Researcher: The target is a bacterial alpha/beta fold hydrolase.

Target sequence: MSSPLLLCNSEVYMPEEAVFIESGDLKLEGLLEELPGHKGVVMTHPHPLYGGEMRNHVVEAVLEAYRSKGFSTLRFNFRGVGRSEGAHDQGEGEQEDVASALAFLASHGKTEIDLAGYSFGAWVNARGIEKYGTVRRLVMVSPPVSFVDFGFLRSDSRIRLVVTGSLDEIAERVHVERLISIWNPEALLRIVPDADHFYGRKIRELQSVITGFLDLEG

Starting minibinder: NIDFPELRRKLADAYAEALRTGSNEGLSEVERELERAVARASGFDRLALRIYLVGARSNKREVEEIERRR

Backbone model:
Amino acid sequence: MSSPLLLCNSEVYMPEEAVFIESGDLKLEGLLEELPGHKGVVMTHPHPLYGGEMRNHVVEAVLEAYRSKGFSTLRFNFRGVGRSEGAHDQGEGEQEDVASALAFLASHGKTEIDLAGYSFGAWVNARGIEKYGTVRRLVMVSPPVSFVDFGFLRSDSRIRLVVTGSLDEIAERVHVERLISIWNPEALLRIVPDADHFYGRKIRELQSVITGFLDLEG
Amino acid sequence: NIDFPELRRKLADAYAEALRTGSNEGLSEVERELERAVARASGFDRLALRIYLVGARSNKREVEEIERRR
């Protein structure tokens, strides 16, 4: 019954709070879970053409893993999704949305902010990484490297984790392996066995990959 | 132009029918439609269509697994 158990994240559970993030003239809906300390994560969702929005099961799973390690979490809907104003902008305006979400979390005292994304969200995060400025680590879950161009992404030491499934046809392992060697050869590549792009029935394994990364690198 | 709401509805309907009947015939028809659409598409449209195609294939495997357990 020592103090270490009393200091774990289970002792300070605070449900997510609905927030609005200002992105230029647009108001974006988001969900903030603020925990003590300076660490946070912003998580981006998949493309709306295939139903992407902030309550996606992979988005939720990744954020739960981060929360379990004491990170404050922010998820939000890109422009034109859910109650967020504006319209989908093919990844251009969405970069401003990411920057605004990062600034929002920073304004809550979070000085060590990871930027995580799933599928299209990982692409948007990568597309704007040179513009964001406050990102500690870029974490990519199933970046769609086999179907959309990542050639804009240069060597960047902030790229720290890429995750894909062994059956993922969108983020194929062979393509991710080649790209990581360009982006950051010291970045971790983690393969979830028998997972496809959706991580159906592999959510716990995905979460274990994320928590393992956080344990290893802080 | 690609009618994503119609494709989503077709996929959902085909999956529901497969669960009710144990037959993937409808999902296979949607899969073939998606294969043709992916071949003609580019950009984020192609990504979205490929996601739906992978989803259709995943749904077929789930139905097959359920049928094996009966």
């Amino acid at each position: 019954m020592s103090s270490p158990l009393l200091l774990c994240n289970s002792e300070v559970y605070m449900p997510e709070e609905a927030v609005f993030i200002e992105s230029g003239d647009l108001k974006l809906e988001g969900l903030l879970e603020e925990l003590p300390g300076h660490k946070g994560v912003v998580m981006t969702h998949p493309h709306p053409l295939y139903g992407g929005e902030m309550r996606n099961h992979v988005v939720e799973a990744v954020l739960e893993a981060y929360r379990s390690k004491g990170f404050s979490t922010l998820r939000f809907n890109f422009r034109g999704v859910g109650r967020s104003e504006g319209a989908h902008d093919q990844g251009e305006g969405e970069q401003e949305d990411v920057a605004s979400a990062l600034a929002f979390l920073a304004s809550h005292g979070k000085t060590e902010i990871d930027l995580a994304g799933y599928s299209f969200g990982a692409w948007v995060n990568a597309r704007g990484i040179e513009k964001y400025g406050t990102v500690r680590r870029l974490v990519m879950v199933s970046p769609p490297v086999s179907f959309v161009d990542f050639g804009f992404l240069r060597s960047d030491s902030r790229i720290r984790l890429v995750v894909t499934g062994s059956l993922d046809e969108i983020a194929e392992r062979v393509h991710v392996e080649r790209l990581i060697s360009i982006w950051n050869p010291e970045a971790l590549l983690r393969i979830v066995p028998d997972a496809d792009h959706f991580y159906g029935r592999k959510i716990r394994e995905l979460q274990s990959v994320i928590t393992g990364f956080l344990d290893l690198e802080g | 132009n690609i009618d994503f709401p119609e494709l989503r509805r077709k996929l959902a309907d085909a999956y529901a029918e497969a669960l009710r009947t144990g037959s993937n015939e409808g999902l296979s028809e949607v899969e073939r439609e998606l294969e043709r659409a992916v071949a003609r598409a580019s950009g984020f449209d192609r990504l979205a269509l490929r996601i739906y195609l992978v989803g259709a294939r995943s749904n077929k495997r789930e139905v097959e697994e359920i049928e094996r357990r009966r």

Modeller: Structures and binding changes alike come from a model's prediction of each variant's interface, not from measurement.

Researcher: With the starting binder as the template, what do Arg50 to Val and Ile51 to Gln do in helix 3?

Modeller: Predicted binding is reduced. Val50 keeps arginine's contacts with the target's Phe147 and Ile170 but cannot form its salt bridge to Glu169. Gln51 stays against target Tyr50, His197 and Phe198 but leaves Ile170. A polar amide may suit these largely hydrophobic neighbours poorly, though this candidate cannot separate the two substitutions.

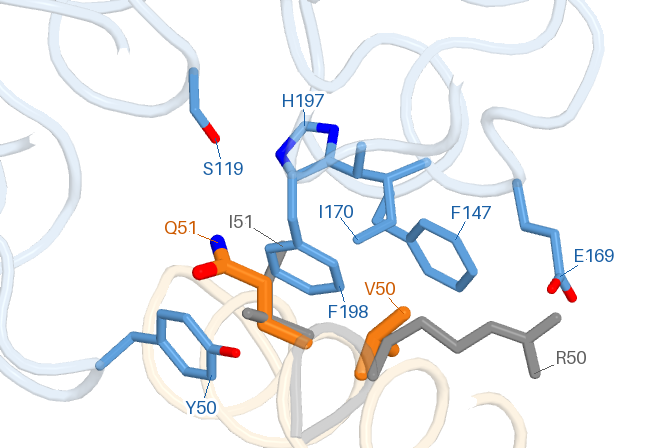
Arg50 to Val and Ile51 to Gln, with old side chains gray, new ones orange and target residues, including Tyr50, Glu169 and Ile170, blue. Throughout, dashed lines are the polar contacts of just the one model drawn; only those that persist from model to model count as bonds in the text.

Researcher: What if Arg50 to Val comes with Ala48 to Phe, in the same helix?

Modeller: The calculation disfavors that pair. The Glu169 salt bridge again disappears. Phe48 keeps alanine's contact with target Leu49 and reaches His47, while the binder's Phe44 loses His47, so the added ring may crowd its neighbours.

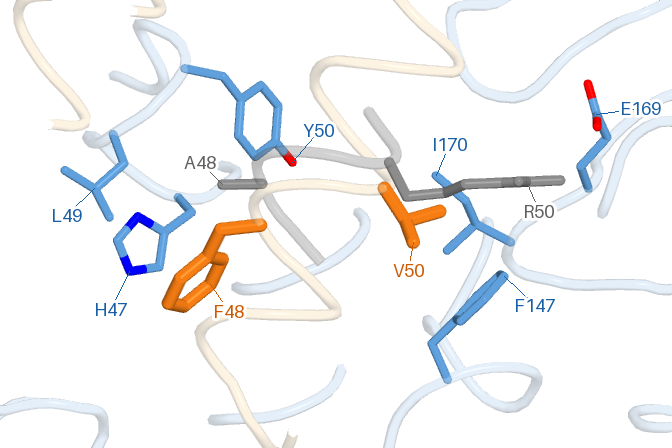
Ala48 to Phe and Arg50 to Val, with target His47, Leu49, Phe147 and Glu169.

Researcher: And Gly55 to Lys, further along helix 3?

Modeller: Predicted binding is essentially unchanged. Lysine rests against target Phe198, which glycine only grazes. Elsewhere, the binder's Val54 gains target Phe147 and Ile170 while its Phe44 loses Phe120 and Val148, perhaps an even trade.

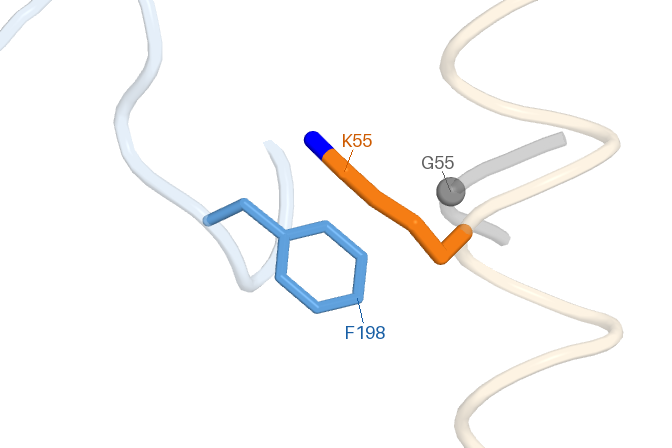
Gly55 to Lys, with target Phe198.

Researcher: How does Glu62 to Tyr fare, late in that helix?

Modeller: It is expected to make little difference. Glutamate has no lasting partner on the target, and tyrosine only brushes the target's Arg201.

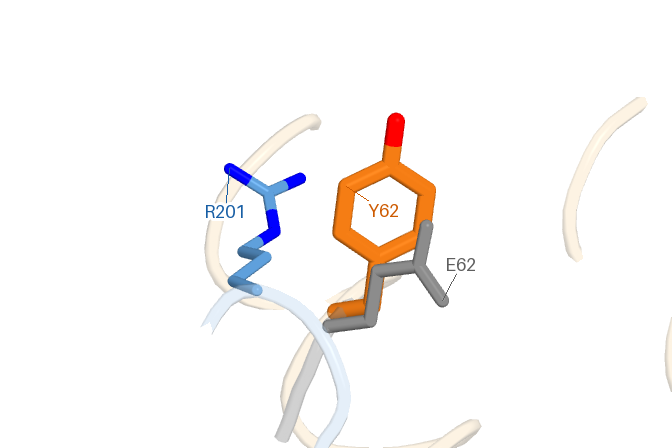
Glu62 to Tyr, with target Arg201.

Researcher: What about Arg46 to Tyr with Leu47 to Val, early in helix 3?

Modeller: The modelled interface deteriorates. Tyr46 preserves arginine's contact with target Phe147. Leu47 spans target Tyr50, Pro144, Phe147 and Val148, whereas Val47 meets only Tyr50 and Ile170. Valine is shorter and less suited to helices, which may contribute.

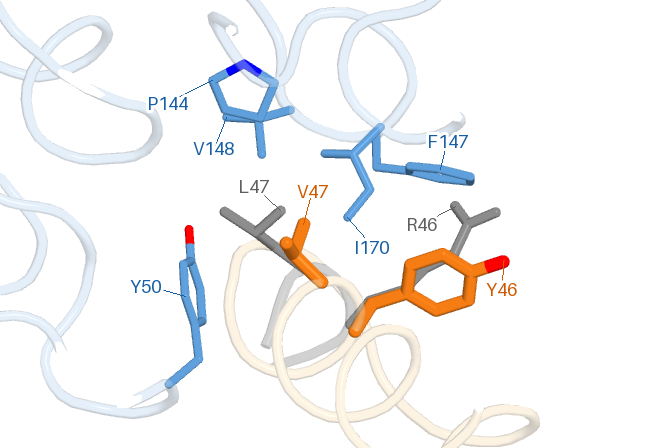
Arg46 to Tyr and Leu47 to Val, with target Tyr50, Pro144, Phe147 and Val148.

Researcher: And at the same positions, Arg46 to Val with Leu47 to Met?

Modeller: This candidate is expected to be a weaker binder. Val46 lets go of target Phe147, and Met47 holds Phe147 and Val148 but loses Tyr50 and Pro144. Leucine's shape may fit this patch better than either replacement, although position 46 changes in both candidates.

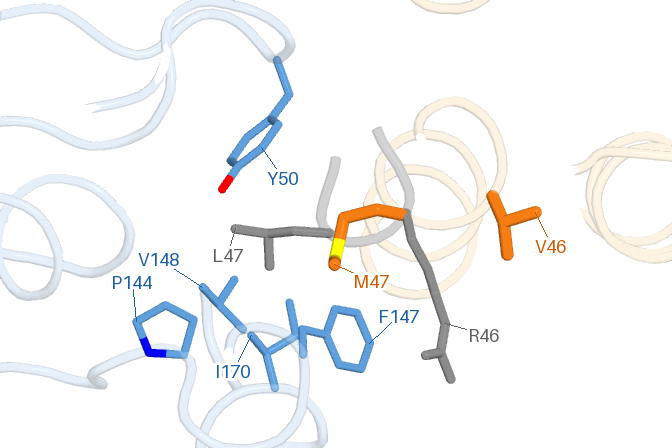
Arg46 to Val and Leu47 to Met, with target Tyr50, Pro144, Phe147 and Val148.

Researcher: What does Arg50 to Val do alone?

Modeller: Predicted binding stays level, so the template stands. Valine still lies against target Phe147 and Ile170, and the Glu169 salt bridge appears dispensable. That points to Gln51 and Phe48 as the liabilities in the earlier pairs, at least alongside Val50.

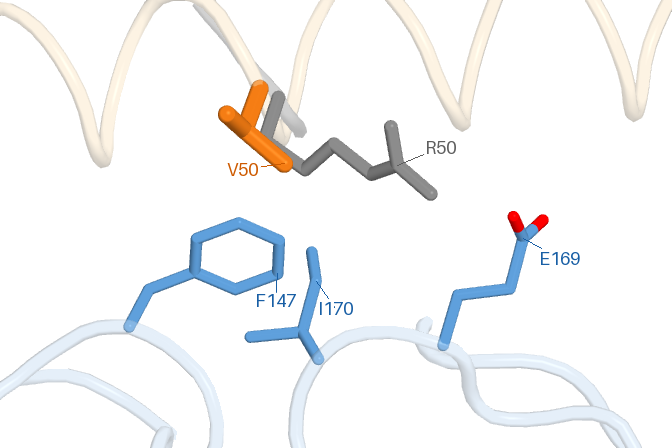
Arg50 to Val, with target Phe147, Glu169 and Ile170.

Researcher: How about Ala41 to Ser, in the loop before helix 3?

Modeller: The calculation is indifferent. Neither residue makes sustained contact with the target, so the added hydroxyl has no evident partner there.

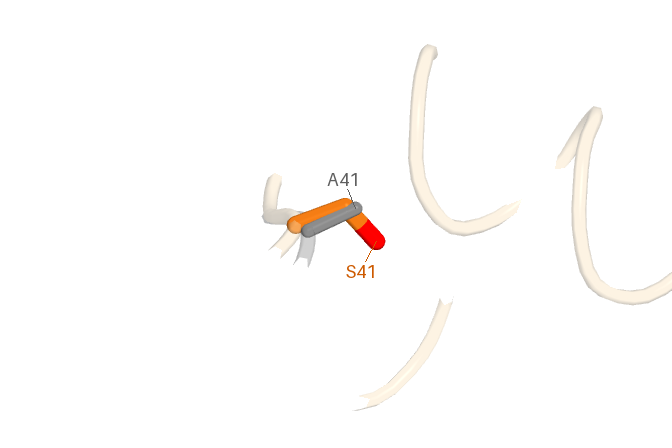
Ala41 to Ser, with no target residue near enough to draw.

Researcher: And Ser58 to Arg, in helix 3?

Modeller: Predicted binding is about the same. Serine's marginal contact with target Asp196 becomes a salt bridge. The cost of immobilising arginine and stripping water from the charges may cancel the attraction.

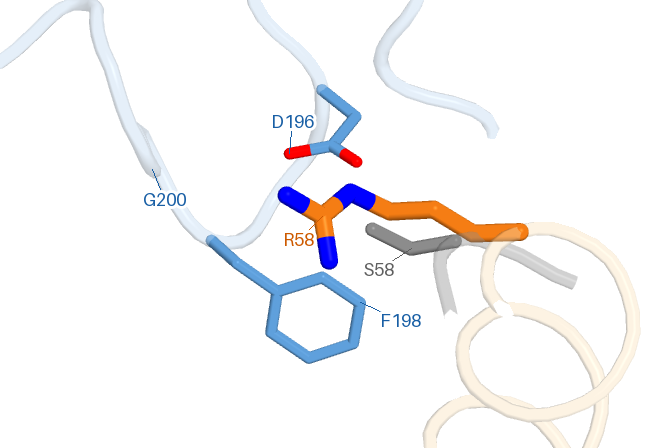
Ser58 to Arg, with target Asp196, Phe198 and Gly200.

Researcher: What happens with Arg46 to Tyr and Val54 to Tyr, both in helix 3?

Modeller: The modelled interface deteriorates sharply. Tyr46 retains target Phe147, but Tyr54 loses valine's contacts with Glu169 and Phe198 and finds no stable replacement. The binder's Arg8 also loses its hydrogen bond to the backbone of target Leu49. Tyrosine may be too large at 54, though that substitution is not isolated.

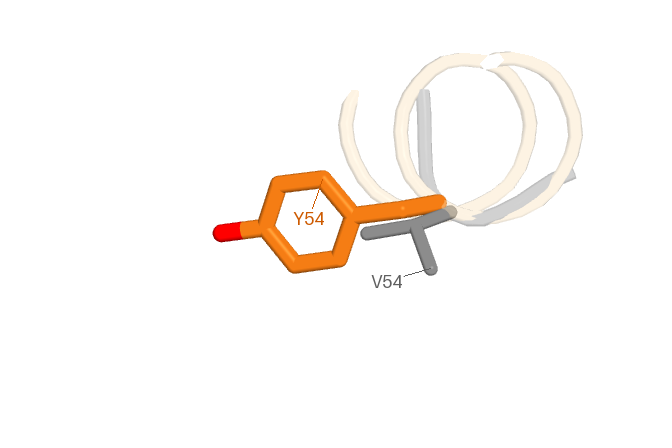
Val54 to Tyr, with the old binder overlaid on the new pose and no target residue near enough to draw.

Researcher: What about Arg8 to Phe in helix 1, with Phe44 to Ile in helix 3?

Modeller: Together they are expected to hurt. Phenylalanine's side chain cannot supply the hydrogen bond to target Leu49. Ile44 keeps target Phe120 and Trp123 but trades His47 and Val148 for Gln90. The binder also shifts position, and its Arg50 loses the Glu169 salt bridge, so the cause is hard to assign.

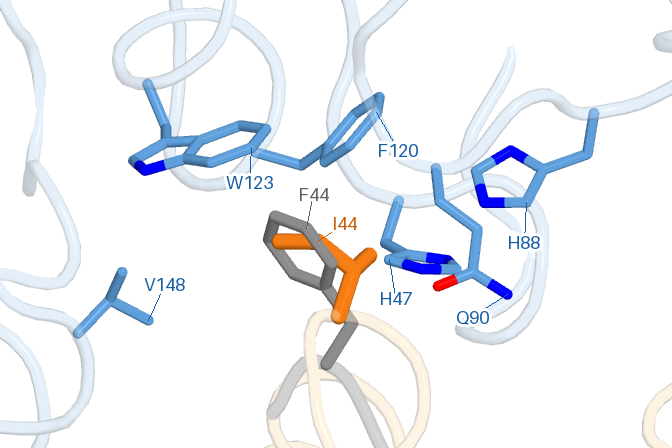
Phe44 to Ile, with target His47, Gln90, Phe120 and Trp123.

Researcher: And Glu65 to Asp, near the end of helix 3?

Modeller: Predicted binding holds steady. Glutamate has no persistent contact, and the shorter acid only skims target Arg201. The starting design remains the template.

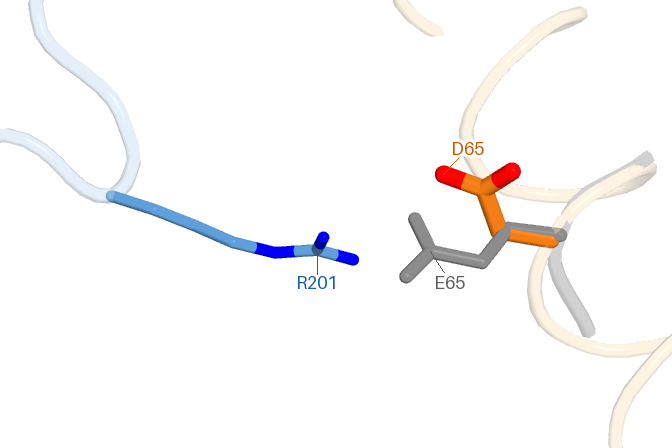
Glu65 to Asp, with target Arg201.

Researcher: How do Ile51 to Phe and Tyr52 to Met fare, in helix 3?

Modeller: The modelled interface improves, and this candidate becomes the template. Phe51 keeps target Ile170 and exchanges Tyr50, His197 and Phe198 for Phe147. Met52 gives up tyrosine's hydrogen bond to the target's Leu49 backbone and only grazes Tyr50.

Nearby, the binder's Val54 gains target Phe147 and Ile170, and its Ser58 hydrogen-bonds to Asp196, while its Phe44 leaves Phe120, Trp123 and Val148. The helix may settle better against the target's hydrophobic loop residues, but neither substitution can take the credit alone.

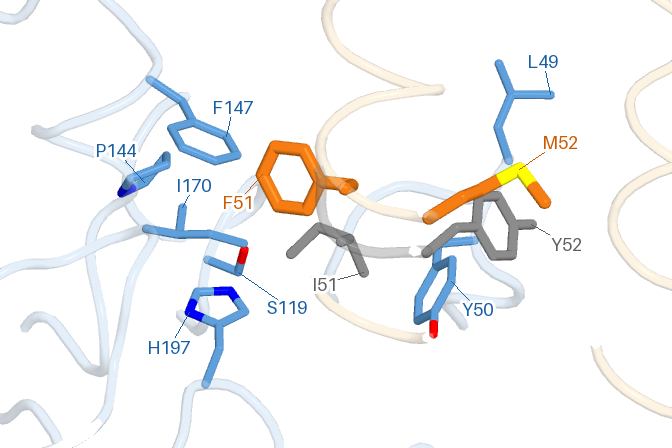
Ile51 to Phe and Tyr52 to Met, with target Leu49, Tyr50, Phe147 and Ile170.

Researcher: On that template, what do Ala48 to His and Arg57 to Tyr do in helix 3?

Modeller: Predicted binding is greatly reduced. In the template, Ala48 lightly touches target Leu49, and Arg57 forms a salt bridge with Glu169. The candidate cannot be placed reliably, so crowding at 48 and lost charge at 57 are only possible explanations.

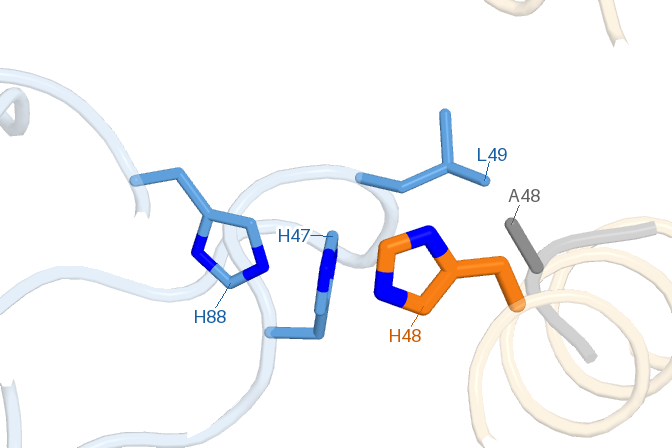
Ala48 to His, with target His47, Leu49 and His88.

Researcher: And Val38 to Ile, in helix 2?

Modeller: It is neutral in the calculation and is not carried forward. Neither side chain engages the target consistently.

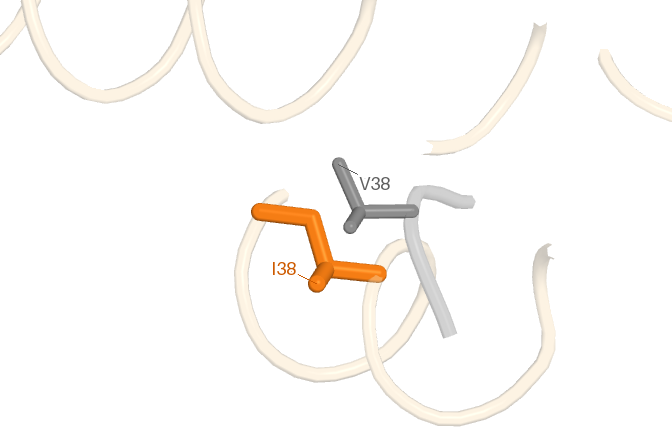
Val38 to Ile, with no target residue near enough to draw.

Researcher: What about Met52 to Phe with Ser58 to Tyr, in helix 3?

Modeller: The calculation strongly disfavors them. The template's Met52 sits at the edge of target Tyr50, while its Ser58 hydrogen-bonds to Asp196 and lies against Phe198. The bulky rings may not fit, but there is no trustworthy arrangement from which to read new contacts.

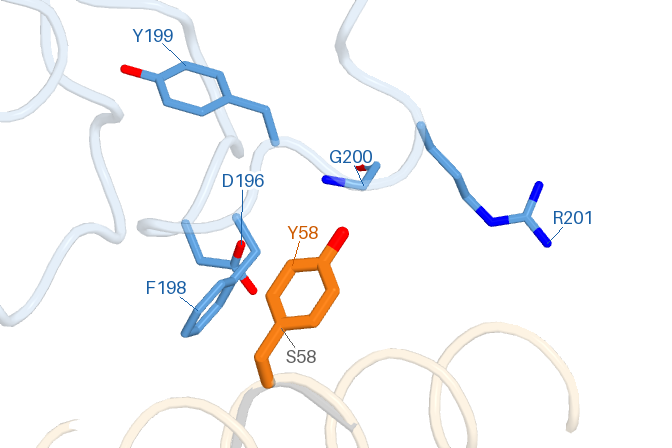
Ser58 to Tyr, overlaid on the template's pose, with target Asp196, Phe198 and Arg201.

Researcher: And the neighbouring pair Arg57 to Lys and Ser58 to Thr?

Modeller: That candidate is expected to be a much weaker binder. The original residues bond to target Glu169 and Asp196, respectively. Although the charge and hydroxyl survive, the binder's placement becomes uncertain. Exact side-chain geometry may matter, but the contacts cannot settle why.

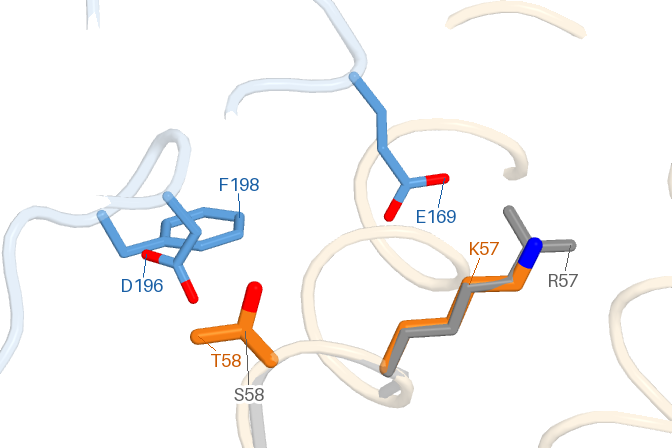
Arg57 to Lys and Ser58 to Thr, overlaid on the template's pose, with target Glu169, Asp196 and Phe198.

Researcher: What does Phe44 to Asp do, at the start of helix 3?

Modeller: It is expected to help, and the candidate becomes the template. Phe44 leans on target His47 and Leu49, whereas Asp44 hydrogen-bonds to His47 and His88 and touches Gln90. A small carboxylate probably complements these polar loop residues better. The binder's Arg8 also gains target Tyr50 and Gly51, although its Phe51 leaves Phe147 and its Arg57 loses the Glu169 salt bridge.

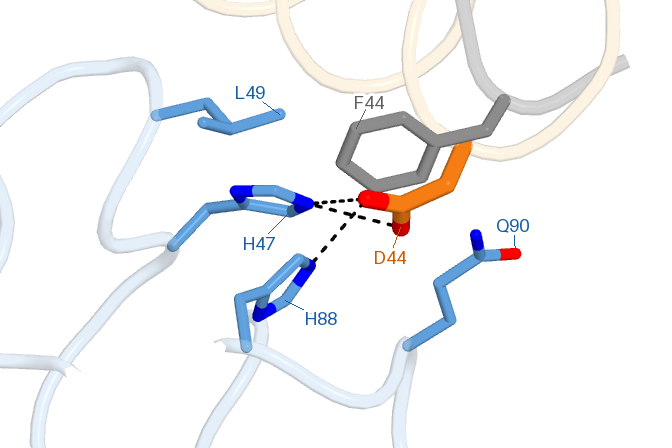
Phe44 to Asp, with target His47, Leu49, His88 and Gln90.

Researcher: Which design comes out best overall?

Modeller: The one carrying Phe44 to Asp, Ile51 to Phe and Tyr52 to Met. Its predicted binding is greatly improved over the start, and its interface is modelled with confidence.

Final sequence: NIDFPELRRKLADAYAEALRTGSNEGLSEVERELERAVARASGDDRLALRFMLVGARSNKREVEEIERRR

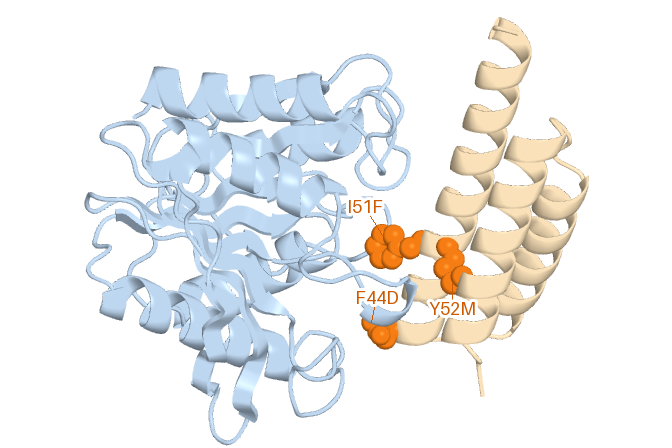
The final complex, with the target pale blue, the binder pale orange and side chains that differ from the start as orange spheres.

Researcher: So what does this target want from a binder?

Modeller: The predictions favor a helix with a hydrophobic centre and polar contacts on either side. In the centre, the binder's Leu47 meets target His47, Phe147 and Val148, and its compact Val54 meets Phe147, Glu169, Ile170 and Phe198. Aromatic Phe51 and flexible Met52 are favored as a pair, both touching target Tyr50, with the ring also reaching His47, Pro144 and Ile170.

On one side, the binder's Asp44 hydrogen-bonds to target His47 and His88, while Phe4 and Arg8 from helix 1 hold target Leu49. On the other, the binder's small Ser58 and basic Arg61 engage target Asp196, and its Glu62 pairs with Arg201.

The predictions disfavor candidates with large rings at binder positions 48, 54 or 58, glutamine at 51, replacements for Leu47 or Arg8, or Lys57 with Thr58, although all these warnings come from paired substitutions. Adding a salt bridge at 58 or removing one at 50 changes little, so the calculation appears to favor close fit and well-placed hydrogen bonds over extra charge pairs.